# Antibody Fv variants against Xfasm12_1748

The target is the UPF0102 protein Xfasm12_1748 from Xylella fastidiosa.

Target sequence: MLNRRDCGAAVEVAARRHLERAGLRWLASNVCFRGGELDLVMYDVMSVVFVEVRYRQQESHGSAAQSVDRRKRRKLVMAAQLFLQRHPFLAQVPCRFDVVEGAGRPLQLHWIRDAFRLDDC

Starting Fv, numbered sequentially along each chain: VH: QVQLQQSGPRLVRPSQTLSLTCAISGDSVSRDPIQWSWIRQSPSRGLEWLGRTYYAVKWNNDYAVSVKSRITVNPDTSRNQFTLQLNSVTPEDTALYYCARGLESNDILSPAFAYWGQGTLVTVSS VL: QSALTQPASVSGSPGQSITISCTGTSSDVKRIMNVSWYQQHPDKAPKVLLYEVSKRPSGVSSRFSGSKSGNTASLTISGLQAEDQADYHCSSPASLDTIVFGGGTKLTVL

This is the structural model for those sequences.
């Protein structure tokens, strides 16, 4: 029986590959801070892109833009701010938050660019 | 265990191309997210990073500004090696050349050169 | 020459502690980050001592420690031993695409 971590790790690798094929450059994965974790950090033409990777065992209905609840968004923003403090090259570069959802067999990915902003918290 | 074995000429004439090879055992040149670099050392300049190659969806290269117009770093997956080509050499390219492998890292901005070849002293003179 | 400044030489006696600095000093390296440190004995390839400022690879003595304050990283060697006599190099990313080394520091054990 696959556990949640094994499925989540496979989806994160697939998400990274998908974003790299689209021209984004990988910077970091699974960066842990007190109170939060960043799944993927990518770079896209003068922007730092923080990517939340989600896995669903069956395809969901409803709005993709609302797939990350407000509490999770606050944690992601705090983790992103801590990441930028650790990497001063990036402190003055614009940033955004994307979501990649994986679902189904074979795995299908849905990439939501600019899924939320800092003031959505 | 990862080992890097260098080969190539020790004497190159000015204006020619310096070519060195780094053969890899115990790892794969195409393994993600591993980065493969060339670094040289001379008394006047100390250690100088020249460039790297790595596979991430496709082959990628980054080169130091000082040599960017003259350098090529090529992987060879069939022989599990990577090469340095430095065109139009001058006596100032005389140095001890190393190949190196980075540590496996979750953060590309955290390179560390953990494995080094034995070094190849290349002299550029007529 | 180098975008990272190290003292040319430092010395110490056995049992003492010494510190080697590495400072970003050019427009190309205004902020150092994720500094790594290398020890190099004569006629040998460099050996990594620390990465990400203060992390030690397996097999590196805990006598080697690292820190960073502002734009200066420091390597501290405690309990200095004769075999610590070597050249020491720092390295840092200079951009998303480039890596630079310091000019090196010769450590003499008296």

All structures and binding outcomes here are computed predictions, and none comes from an assay.

## 1. VH I108E

VH I108, in CDR-H3, rests against target W26 and L27 and makes a main-chain hydrogen bond with L27. For I108E, the model expects binding to rise, so this variant becomes the reference.

The glutamate keeps those contacts and adds a salt bridge to target R25, while VH N106 gains hydrogen bonds to the target backbone at S29 and N30. These polar additions plausibly outweigh some lost packing against target R17 and A28.

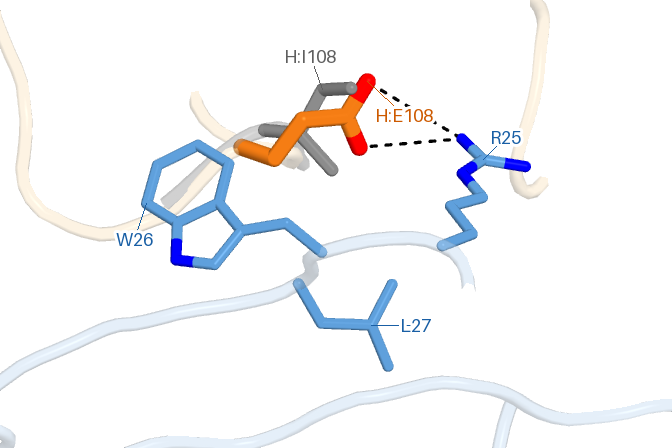
VH I108E, with the old side chain in gray, the new one in orange, and target R25, W26 and L27 in blue. Here and below, any dashes link polar atoms that lie close in one sampled model; the text counts only contacts that most of the models share.

## 2. VH E108L

Leucine replaces the glutamate that pairs with target R25 and touches W26 and L27. In the prediction, variant E108L behaves as a severely compromised binder, and the reference stays.

Leucine retains the W26 and L27 contacts but cannot form the salt bridge. Target R25 pairs with VH D62 instead and loses its backbone hydrogen bond with VL L96. Lost charge may contribute, but the starting isoleucine is also uncharged, so leucine's different branching could matter too.

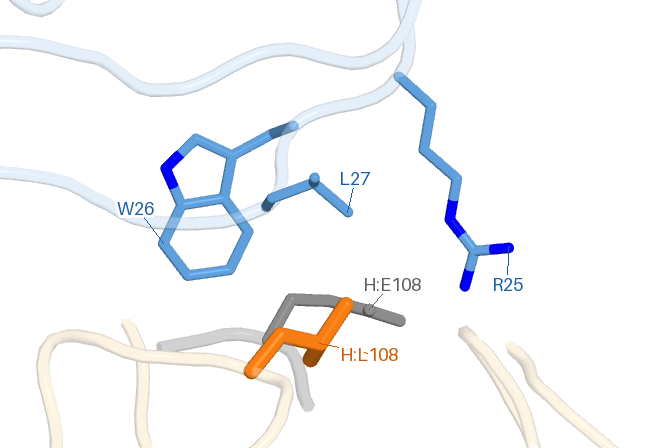
VH E108L beside target R25, W26 and L27.

## 3. VH P33H

VH P33, in CDR-H1, leans on target W26. The predicted verdict on P33H is an improvement, and it joins VH E108 in the reference.

Histidine still touches W26 and adds a hydrogen bond to target E20, which proline cannot donate. That bond is the likely benefit. The salt bridge from VH E108 to target R25 disappears here, suggesting it is dispensable.

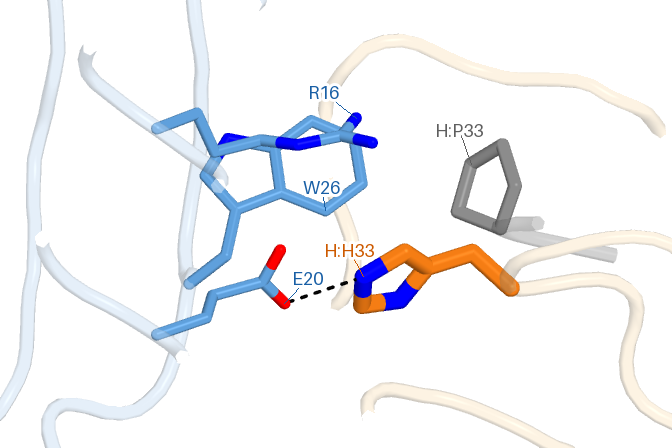
VH P33H with target R16, E20 and W26.

## 4. VH N60Y

VH N60, in CDR-H2, has no consistent contact with the target. Honestly, the N60Y mutant looks like a step backward in predicted binding, and it is not kept.

The tyrosine lies against target R25, which also picks up VH Y54 and D62. However, hydrogen bonds from VL L96 to target R25 and from VH N106 to the target S29 backbone are lost. The bulky ring may rearrange the area at a net cost.

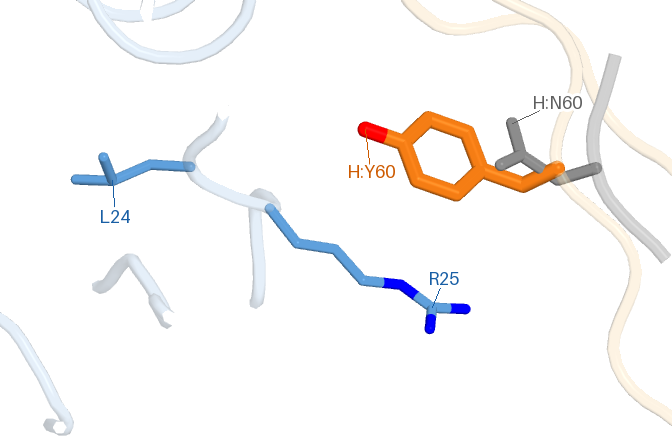
VH N60Y near target L24 and R25.

## 5. VL I32S

VL I32 sits in CDR-L1 without a regular partner on the target. For I32S, the model expects binding to hold, leaving the reference unchanged.

Serine now touches target F89, but neighboring VL M33 lets go of target H87, P88 and F89. The loop seems to trade one arrangement for a comparable one.

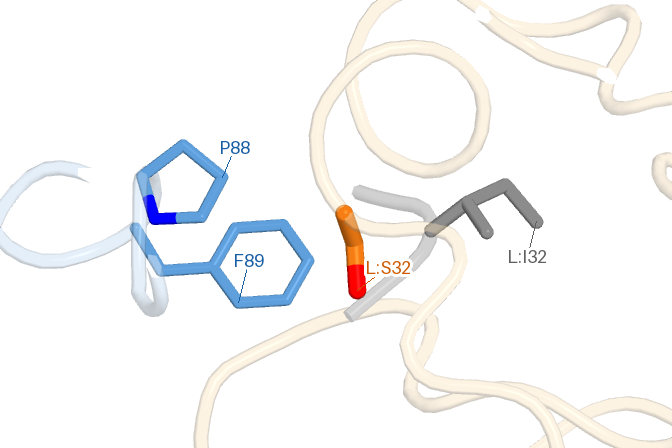
VL I32S next to target P88 and F89.

## 6. VH L109K

VH L109, in CDR-H3, nestles against target L27 and H87. Variant L109K behaves as a much weaker binder in the model and is dropped.

The model cannot place this variant reliably, so there are no new contacts to interpret. A reasonable guess is that lysine puts a charge where the target offers a largely nonpolar surface, giving up water without finding a partner.

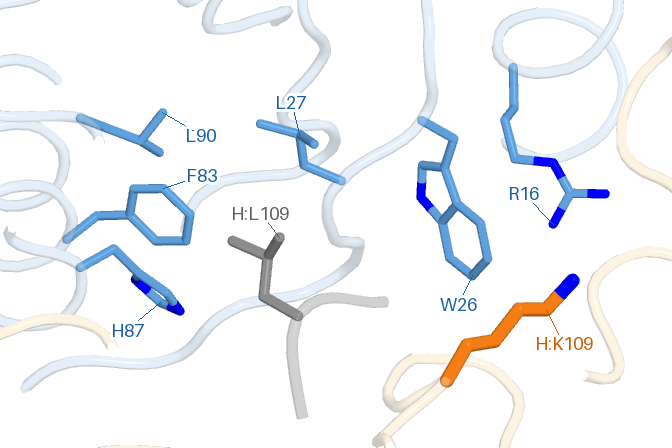
VH L109K laid onto the earlier design's pose, with target R16, W26, L27, F83, H87 and L90.

## 7. VH N60Y and VL L96I

VH N60 has no lasting target contact, while VL L96, in CDR-L3, touches target Y43 and L90 and has a backbone hydrogen bond with R25. The computed verdict on N60Y with L96I is a setback, so the reference stands.

The isoleucine meets target L27, Y43 and F89, and the tyrosine again lies against R25. VL D97 loses its salt bridge to R25, and VH N106 again loses a hydrogen bond to target S29. Since N60Y is unfavorable alone, it is the likelier cause.

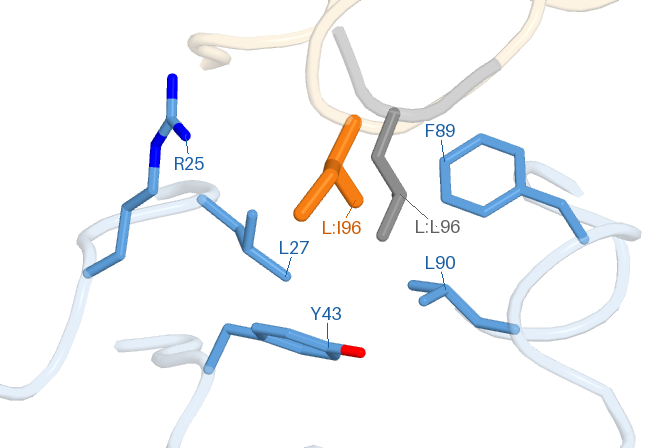
VL L96I among target R25, L27, Y43, F89 and L90.

## 8. VH D107T and VL L96I

VH D107, in CDR-H3, only grazes target L27, A28 and H87, and VL L96 contacts target R25, Y43 and L90. Honestly, the D107T and L96I double mutant looks like an improvement in the model. Both replacements enter the reference.

Threonine hydrogen-bonds to the target L27 backbone and sits against A28, while isoleucine again covers L27, Y43 and F89. Target R25 gains a hydrogen bond from VH Y54 and loses VL D97. A better fit around target L27 may explain the gain, but neither replacement is tested alone, so neither can take the credit.

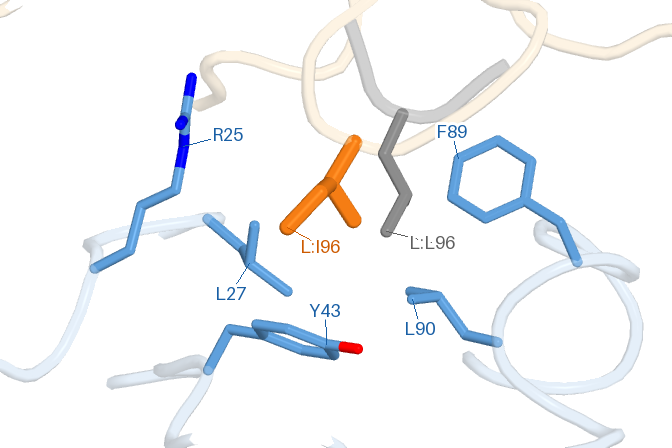
VL L96I with target R25, L27, Y43, F89 and L90.

## 9. VH A56V and VH S105V

VH A56, in CDR-H2, brushes target E20, and VH S105, in CDR-H3, just reaches target W26. For A56V with S105V, the model expects binding to fall sharply. Neither is kept.

VH V56 presses against target E20, while VH V105 still hardly meets W26. VH D32 loses its salt bridge to target R16, although VL D97 regains one to R25. The branched side chains might strain their loops or crowd E20, but their effects cannot be separated.

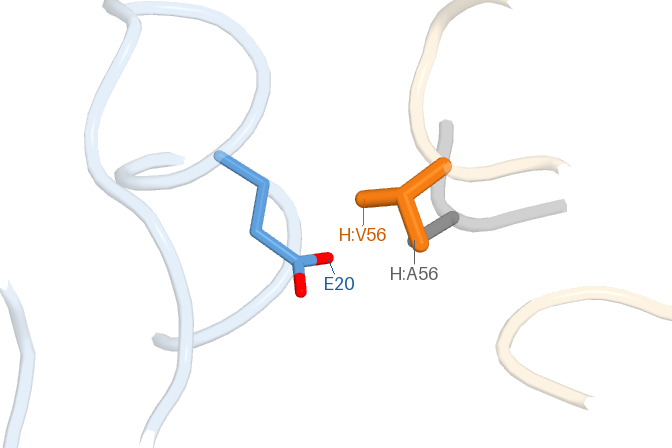
VH A56V beside target E20.

## 10. VL K30L and VL N34L

In CDR-L1, VL K30 has no persistent target contact, and VL N34 hydrogen-bonds to target H87. The K30L and N34L variant behaves as a badly compromised binder in the prediction and is set aside.

VL L30 reaches target Y43, VL L34 has no stable partner, and the binding pose moves. VH D32, H33 and N106 lose contacts with target R16, W26 and S29, respectively. Either the missing H87 bond or the new Y43 contact could be shifting the Fv at the expense of VH.

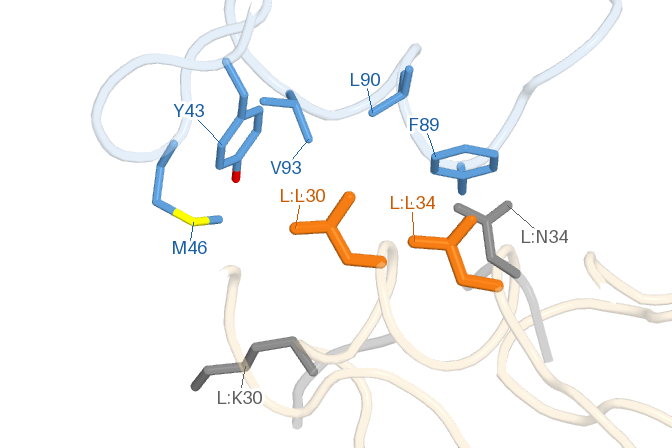
VL K30L and N34L, with the old binder laid onto the new pose, near target Y43, M46, F89, L90 and V93.

## 11. VH E108I

In the current reference, VH E108 again forms a salt bridge with target R25, alongside its W26 contact and main-chain bond to L27. The predicted verdict on restoring isoleucine is a neutral change, so glutamate stays.

Isoleucine keeps the main-chain bond and touches both W26 and L27, and VH H33 gains contact with target R16. Glutamate's earlier advantage seems to depend on context, perhaps because VH Y54 and D62 now also engage target R25.

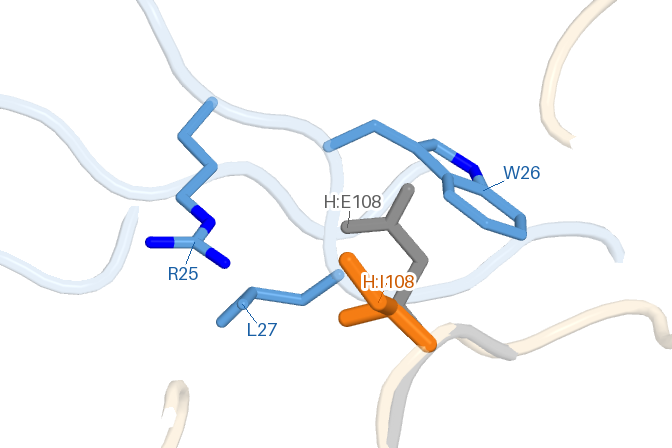
VH E108I with target R25, W26 and L27.

## 12. VH E108Y

Tyrosine replaces the same glutamate, which engages target R25, W26 and the L27 backbone. Honestly, the E108Y mutant looks like a step backward in modelled binding, and it is not carried forward.

The ring rests on R25 and W26, but the salt bridge and the main-chain bond to L27 are gone, as are the hydrogen bonds from VH N106 to target S29. Glutamate, isoleucine and leucine all preserve the L27 bond, so the larger ring probably pries CDR-H3 from the target strand.

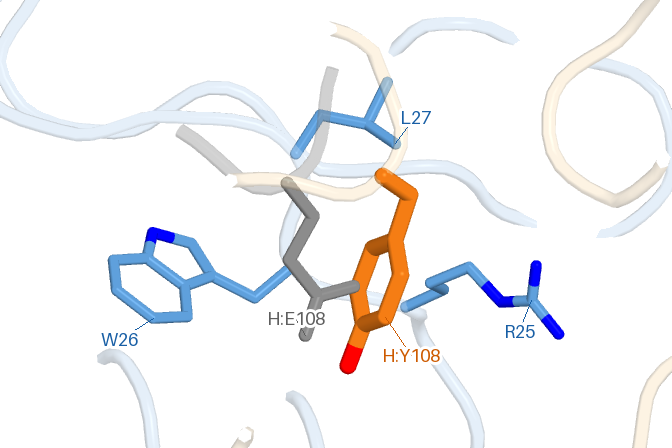
VH E108Y against target R25, W26 and L27.

## 13. VH V57H and VL I96M

VH V57, in CDR-H2, lies along target helix residues R17, E20 and R21, and VL I96 covers target L27, Y43 and F89. For V57H with I96M, the model expects binding to hold. The reference remains as it is.

Histidine keeps E20 and R21, while methionine contacts R25, Y43 and L90 much as the starting leucine does. Target R25 regains VL D97 but loses VH Y54 and D62. These exchanges may roughly cancel, though one replacement could be masking the other.

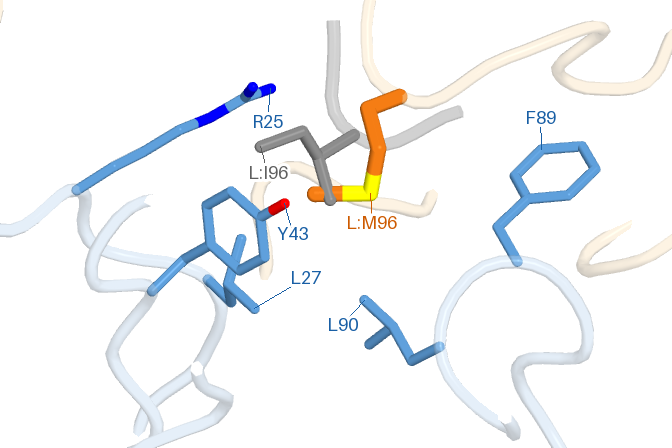
VL I96M among target R25, L27, Y43, F89 and L90.

## 14. VL N34G

Glycine replaces VL N34, the hydrogen-bond partner of target H87. Variant N34G behaves as a compromised binder in the model and is not kept.

Glycine makes no lasting target contact, and VH Y54 and V57 lose contacts with target R25 and R17, respectively. The missing H87 bond is a likely cause, consistent with variant 10, although extra loop flexibility could contribute.

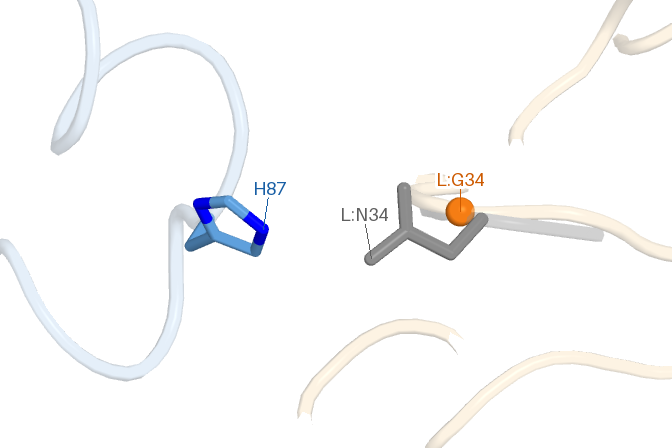
VL N34G beside target H87.

## The resulting design and what this target wants

The best design is variant 8, carrying VH P33H, D107T and I108E plus VL L96I. It is predicted to bind far better than the start, with moderate confidence in the modelled interface.

Final Fv: VH: QVQLQQSGPRLVRPSQTLSLTCAISGDSVSRDHIQWSWIRQSPSRGLEWLGRTYYAVKWNNDYAVSVKSRITVNPDTSRNQFTLQLNSVTPEDTALYYCARGLESNTELSPAFAYWGQGTLVTVSS VL: QSALTQPASVSGSPGQSITISCTGTSSDVKRIMNVSWYQQHPDKAPKVLLYEVSKRPSGVSSRFSGSKSGNTASLTISGLQAEDQADYHCSSPASIDTIVFGGGTKLTVL

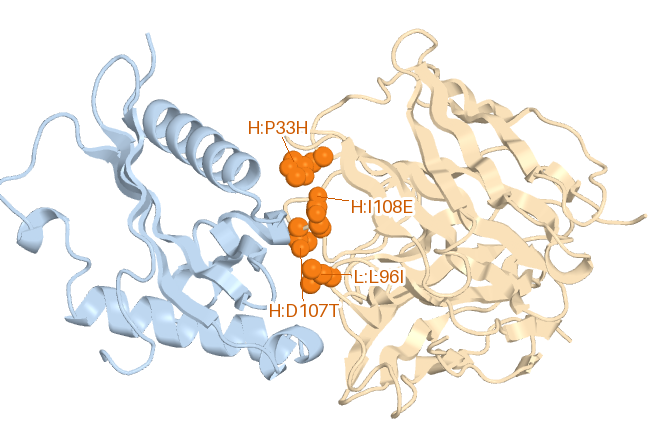
The whole final complex, with the target in pale blue, the binder in pale orange and the side chains that differ from the start as orange spheres.

The predictions favor a CDR-H3 that pairs with the target strand at L27 and S29 through the main chain of VH E108 and N106. At VH 108, glutamate and isoleucine both suit the final design, whereas leucine and tyrosine fare worse where tried. Hydrophobic leucine is strongly preferred to lysine at VH 109. VH T107 and VL I96 are favored as a pair, offering a small polar side chain to the target L27 backbone and a nonpolar one to L27, Y43 and F89.

Around that core, the favored design meets target R16 and R17 with acidic VH D32, target E20 with the hydrogen-bond donor VH H33, and target H87 with polar VL N34. Target R25 takes acidic and hydrogen-bonding partners, here VH Y54, D62 and E108, though their identity can vary.

The predictions argue against tyrosine at VH 60, paired valines at VH 56 and 105, and losing the asparagine at VL 34. Several unfavorable variants add a local contact while breaking polar bonds elsewhere, so judge each replacement across the whole interface.